Student: The target is an AlpA family phage regulatory protein from Mycobacteriaceae, and the binder is a nanobody.

Target: MTTDLLRTKQVTLQTGIPEGTLRWWRHCNEGPPSFKLGKKTVVYPADKLALWIASNEAVSTKGAL

Starting nanobody: EVQLLESGGGEVQPGGSLRLSCAASGFPIRDSPMSWYRQAPGKQREWVSVILILGMTVYAESVKGRFTISRDNAKNTLYLQMSSLRAEDTAVYYCAKLSLHHHSPHNYWGQGTLVTVKP

A model of the two together, with the target as the first chain:
Amino acid sequence: MTTDLLRTKQVTLQTGIPEGTLRWWRHCNEGPPSFKLGKKTVVYPADKLALWIASNEAVSTKGAL
Amino acid sequence: EVQLLESGGGEVQPGGSLRLSCAASGFPIRDSPMSWYRQAPGKQREWVSVILILGMTVYAESVKGRFTISRDNAKNTLYLQMSSLRAEDTAVYYCAKLSLHHHSPHNYWGQGTLVTVKP
Repeated sequence: MTTDLLRTKQVTLQTGIPEGTLRWWRHCNEGPPSFKLGKKTVVYPADKLALWIASNEAVSTKGAL
Repeated sequence: EVQLLESGGGEVQPGGSLRLSCAASGFPIRDSPMSWYRQAPGKQREWVSVILILGMTVYAESVKGRFTISRDNAKNTLYLQMSSLRAEDTAVYYCAKLSLHHHSPHNYWGQGTLVTVKP
């Protein structure tokens, strides 16, 4: 696990993926890997985000954002 | 039209260094995640590194600490500084623009530049 954890808005700013899409993917158990820090804070590990982007499933962002 | 042109490849001894360049046209590189990939003979293309829109960088474990991705937004050019090169780094290196916003996803690729690390 890298030391860089991103909140949903930070992922949007770094990738261009809309926040609503990221929230919907979390609801569907899809999209970049995330976990809760504590009870309510969702974070995305930067290394796992990059790997997800690099994979065939992530290259296009599902649903054509 | 998006175009990517890699350069800077060549032959180098183990432990040596090279800097690869990727001249981009048709879009501002500051507005898109940009990546390097490589493909060794007989192997699948593998991801090497990405620089994201606000400049965050991430590396594959095999190159972490040895390679540095960077960009010069004024020159619209992506770079990969490679150091401590090893035989397993021998590959054709490709610059890629990632299209994360389209219904029909696609990456834009350059034609590649060959890096050979001599035994």

What is the site like?

Tutor: It is largely helical, taking in the target's Leu13 to Ile17 and Ala46 to Ala54, with a short strand around its Val59. Numbering is sequential along each chain, not by an antibody scheme. Every complex here is a model, and every outcome a prediction rather than a measurement.

Student: What does L100I do? In CDR3, the binder's Leu100 rests against the target's Thr15.

Tutor: This mutant comes out ahead in the prediction and becomes the running best. Ile100 meets the target's Ile17, and the pose shifts: the binder's Pro33, Val50 and His103 gain contacts with the target's Ile53, Ala50 and Thr21, respectively. The benefit may come from this overall reseating.

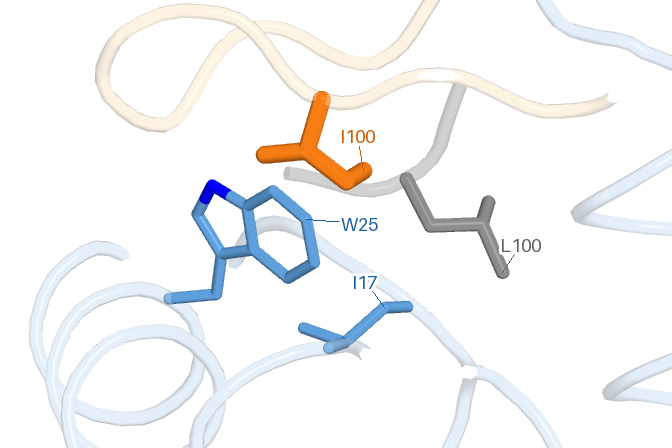
L100I near target Ile17 and Trp25, with the old binder laid onto the new pose, the old side chain gray, the new one orange and target residues blue. Only one of the repeated predictions is pictured each time, with dashes for its possible hydrogen bonds; the text counts only contacts that most of the models share.

Student: And H106N, where the binder's His106 lies against the target's Val59?

Tutor: Predicted affinity decreases, so histidine stays. Asn106 only grazes the target's Ser60, and the binder shifts, losing its Pro33 and Val50 contacts while making others. Asparagine probably covers valine less well than a ring does.

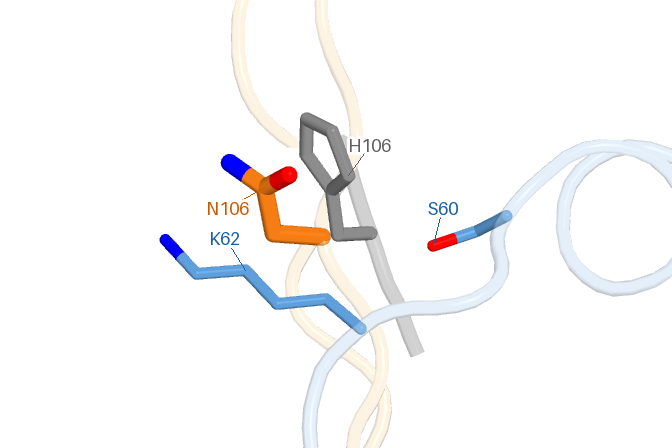
H106N near target Ser60 and Lys62, with the old binder laid onto the new pose.

Student: Next door, the binder's Asn107 hydrogen-bonds to the backbone of target Ile53 and pairs backbone to backbone with target Glu57 and Val59. What about N107L?

Tutor: It is inferior by the score and is dropped. In a shifted pose, leucine touches the target's Asn56 and Glu57, but those hydrogen bonds are gone. Its side chain cannot donate one, which may unsettle the backbone pairing too.

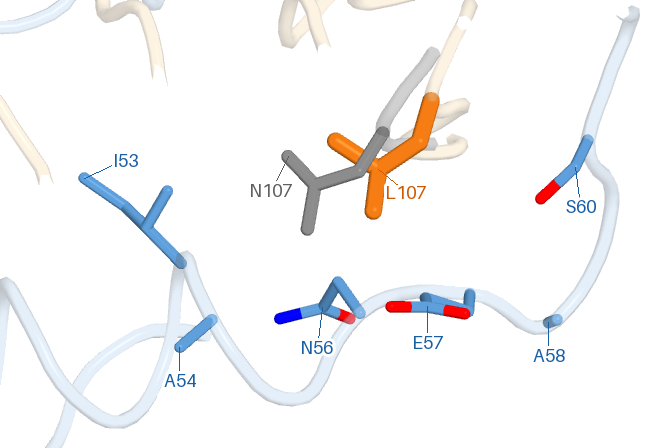
N107L with target Ile53, Asn56, Glu57 and their neighbours.

Student: In CDR2, the binder's Val50 touches the target's Ala50. How does V50R fare?

Tutor: It comes out far behind in the prediction, so valine remains. The model finds no reliable placement, leaving no contacts to interpret. A long, charged side chain likely cannot fit against this nonpolar helix face.

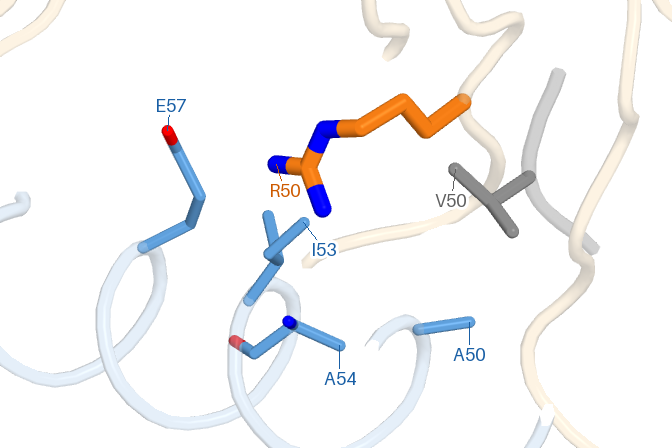
V50R with target Ala50, Ile53, Ala54 and Glu57.

Student: What about L98I with Y108D? In CDR3, Leu98 contacts the target's Ile53, and Tyr108 the target's Val59 and Thr61.

Tutor: Predicted affinity is about unchanged, and neither substitution is kept. Ile98 just brushes target Ile53, and Asp108 has no steady partner. The pose shifts and the binder's Ile100 reaches target Trp52 and Ile53, perhaps compensating, though the two substitutions' effects cannot be separated.

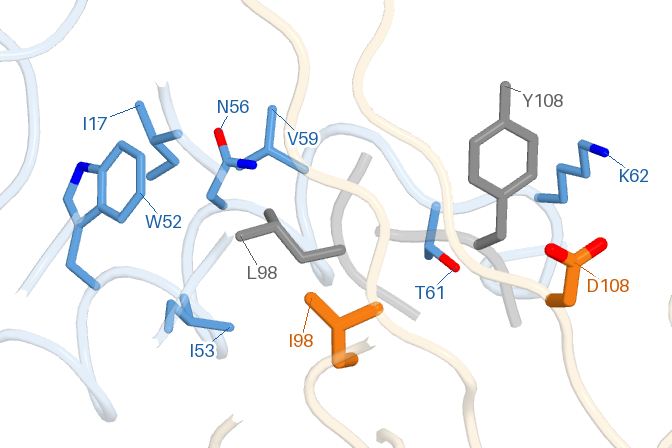
L98I and Y108D with target residues including Trp52, Ile53, Val59 and Thr61.

Student: Back in CDR2, the binder's Leu52 sits against the target's Gln14. What happens with L52I?

Tutor: Predicted affinity decreases sharply, and the running best stands. No dependable pose emerges. Isoleucine is similarly hydrophobic but branches closer to the backbone, so shape is the likely problem.

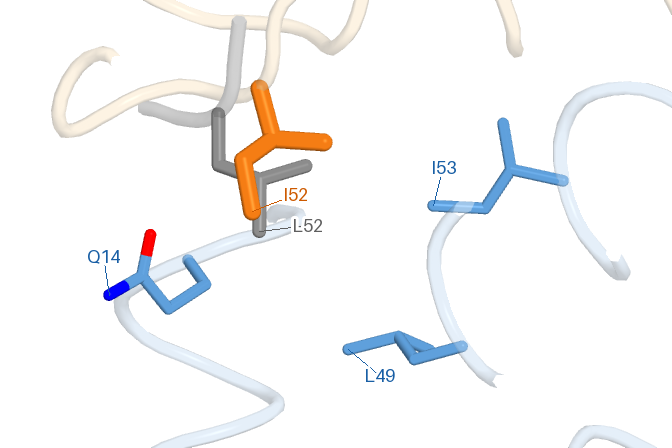
L52I with target Gln14, Leu49 and Ile53.

Student: And L98F, replacing the binder's leucine that contacts target Ile53?

Tutor: This mutant is superior by the score, so L98F joins L100I in the running best. Phe98 keeps that contact and adds the target's Ile17 and Trp52, while the binder's Ile100 reaches target Trp25. The larger ring seems to fill a hydrophobic hollow that leucine only partly occupies.

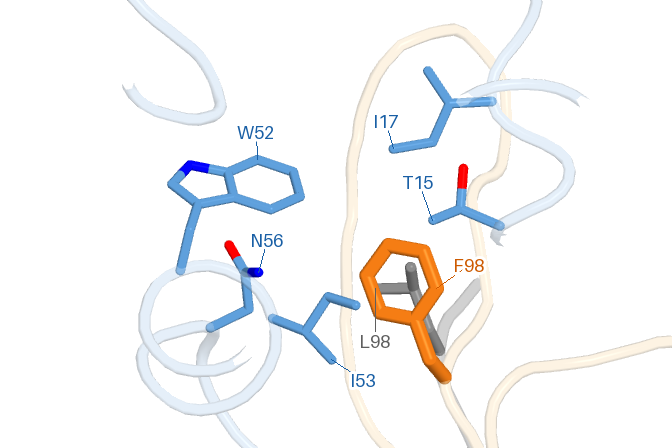
L98F with target Thr15, Ile17, Trp52, Ile53 and Asn56.

Student: The binder's own Ile53, in CDR2, touches target Gln14 and Thr15, and its backbone hydrogen-bonds to that glutamine. What does I53N do?

Tutor: It comes out behind in the prediction and is set aside. Asparagine still touches both residues and bonds to the backbone of target Gln14, so the local contacts hardly explain the loss. A nonpolar side chain may simply cost less to bury.

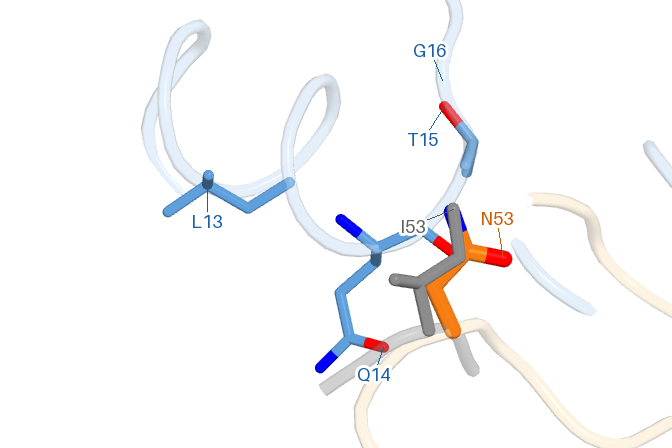
I53N with target Leu13, Gln14, Thr15 and Gly16.

Student: And I53A, at that same isoleucine over target Gln14 and Thr15?

Tutor: It is far inferior by the score, so isoleucine stays. Alanine keeps the backbone pairing and contact with target Gln14 but loses target Thr15. Both mutants together suggest that this position needs bulk as well as hydrophobicity.

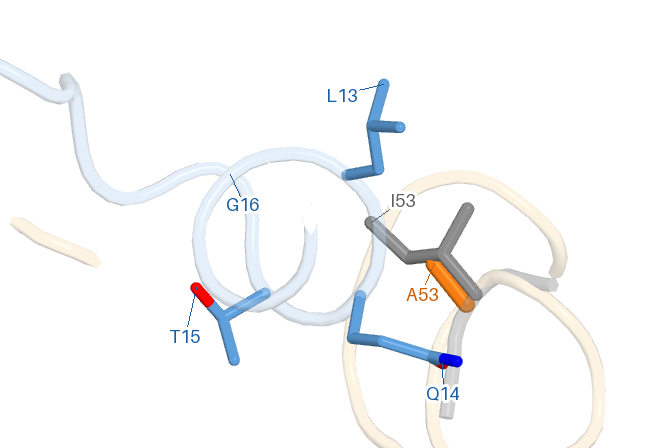
I53A with target Leu13, Gln14, Thr15 and Gly16.

Student: How about L52F with H106F? The binder's Leu52 touches target Gln14, and its His106 touches target Val59.

Tutor: Predicted affinity increases, and both substitutions enter the running best. Phe52 spans the target's Gln14, Thr15, Leu49, Ala50 and Ile53, while Phe106 stays on target Val59. A ring bridging two helices is a plausible reason, but neither substitution can take the credit alone.

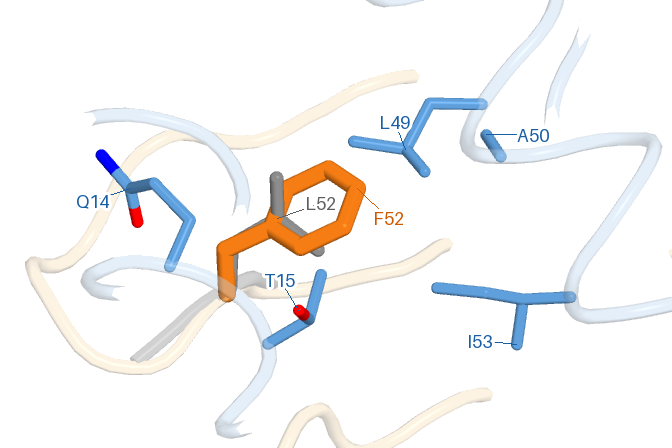
L52F with target Gln14, Thr15, Leu49, Ala50 and Ile53.

Student: What of P33Q with F52I? In CDR1, the binder's Pro33 contacts target Thr15 and Ile53, which its Phe52 also touches in bridging those helices.

Tutor: The pair falls far behind in the prediction and is discarded. The binder cannot be placed with confidence. Isoleucine at 52 also fares badly in L52I, but this mutant cannot apportion the loss.

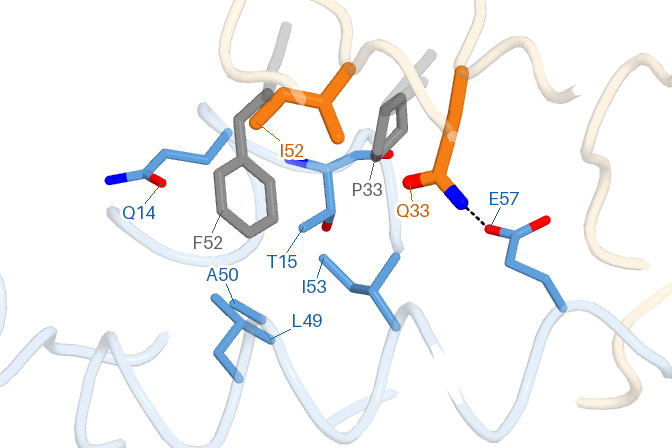
P33Q and F52I with target residues including Gln14, Thr15, Leu49 and Ile53.

Student: And F52Q, exchanging that helix-bridging ring for an amide?

Tutor: There is a large decrease in predicted affinity, so phenylalanine remains. Gln52 touches only the target's Gln14. A flexible polar chain is probably a poor match for target Leu49, Ala50 and Ile53.

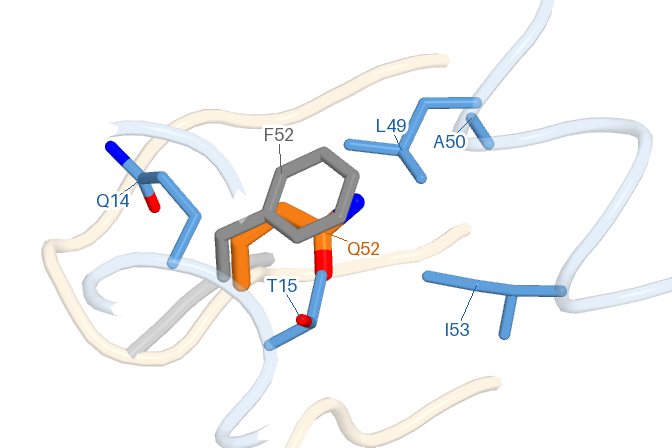
F52Q with target Gln14, Thr15, Leu49, Ala50 and Ile53.

Student: The binder's Asn107 bonds to the target backbone at Ile53, Glu57 and Val59. How does N107Q compare?

Tutor: It is about level by the score and is not adopted. Glutamine retains the bond to target Ile53, though not the backbone pairing. Set beside N107L, this suggests that the side-chain amide is what matters most.

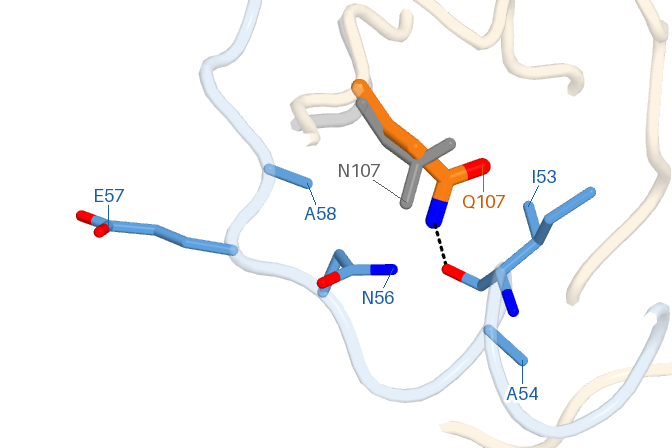
N107Q with target Ile53, Ala54, Asn56, Glu57 and Ala58.

Student: What about F52Y, given the binder's Phe52 against target Gln14, Thr15, Leu49, Ala50 and Ile53?

Tutor: The prediction is roughly a tie, and Phe52 stays. Tyrosine lies against the first three and hydrogen-bonds to the backbone of target Ala46 and Ala50. Those bonds may only repay the cost of taking its hydroxyl out of water.

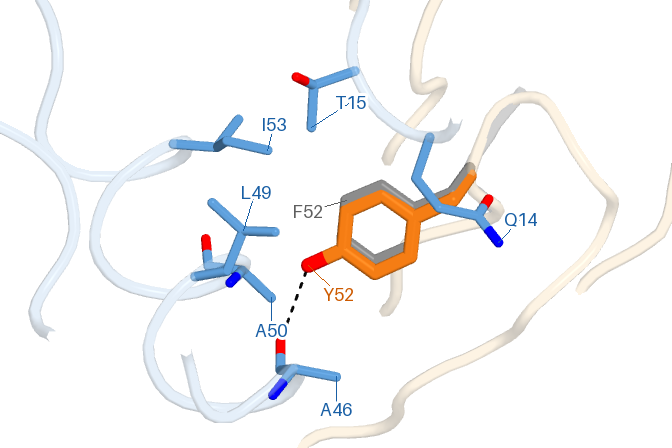
F52Y with target Gln14, Thr15, Ala46, Leu49, Ala50 and Ile53.

Student: And P33Q alone, where the binder's proline meets target Thr15 and Ile53?

Tutor: By the score it is greatly inferior, so proline is retained. Gln33 holds only target Thr15, and the binder's Val50, Phe52 and Phe98 each lose a contact. The longer polar chain probably disturbs the surrounding hydrophobic packing.

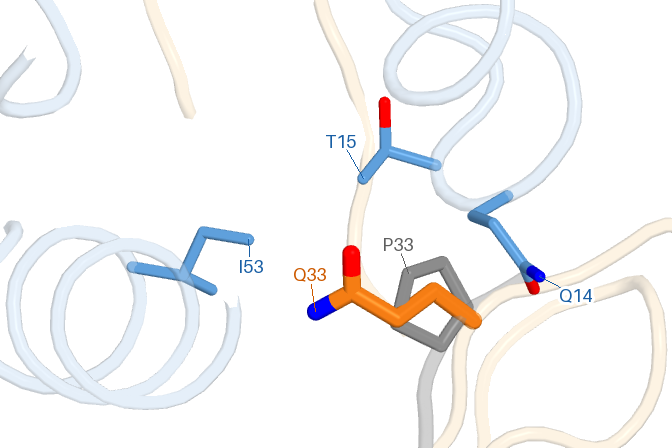
P33Q with target Gln14, Thr15 and Ile53.

Student: What does P33A do at that same proline, beside target Thr15 and Ile53?

Tutor: Predicted affinity hardly moves, and the running best is unchanged. Alanine merely skims target Gln14, and the binder's Val50 loses target Ala50. Smallness seems to matter more here than proline's particular contacts.

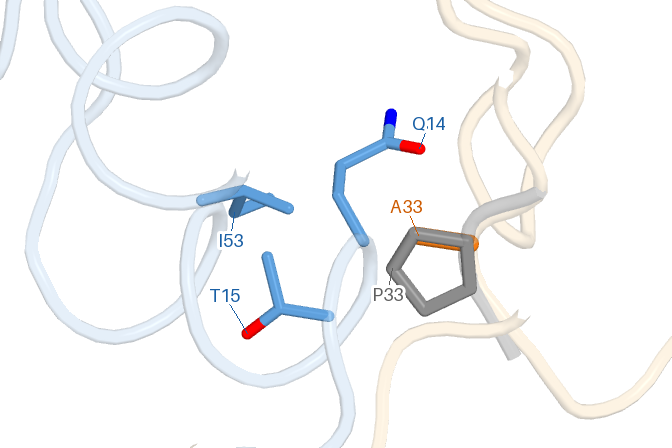
P33A with target Gln14, Thr15 and Ile53.

Student: Which design is best overall?

Tutor: The one carrying L52F, L98F, L100I and H106F. It comes out far ahead of the start in the prediction, with a confidently modelled interface.

Its sequence: EVQLLESGGGEVQPGGSLRLSCAASGFPIRDSPMSWYRQAPGKQREWVSVIFILGMTVYAESVKGRFTISRDNAKNTLYLQMSSLRAEDTAVYYCAKFSIHHHSPFNYWGQGTLVTVKP

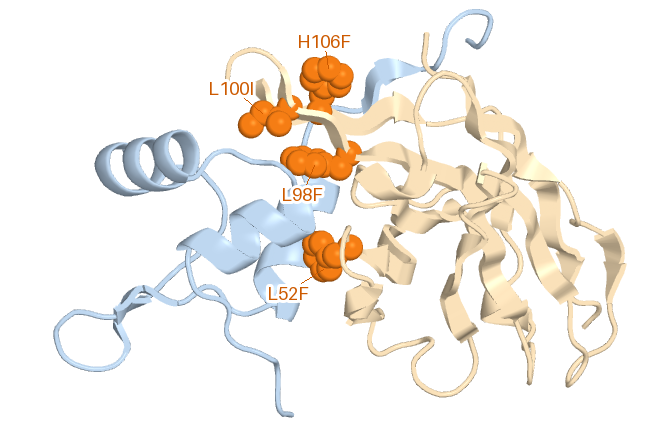
The whole final complex, with the target pale blue, the binder pale orange and side chains that differ from the start as orange spheres.

Student: So what does this target want from a binder?

Tutor: The predictions favor aromatic rings on the hydrophobic surface around the target's Ile53: phenylalanine or tyrosine at binder position 52, and phenylalanine at 98. They favor isoleucine at binder positions 53 and 100, facing the target's Gln14 to Ile17, and an amide at binder position 107 to reach the target backbone. A ring at binder position 106 appears to suit target Val59, although phenylalanine's own contribution is not isolated.

On the binder, they also favor keeping position 33 small and 50 as valine. The choices to avoid, by these predictions, are glutamine at 33, arginine at 50, isoleucine or glutamine at 52, alanine or asparagine at 53, asparagine at 106 and leucine at 107.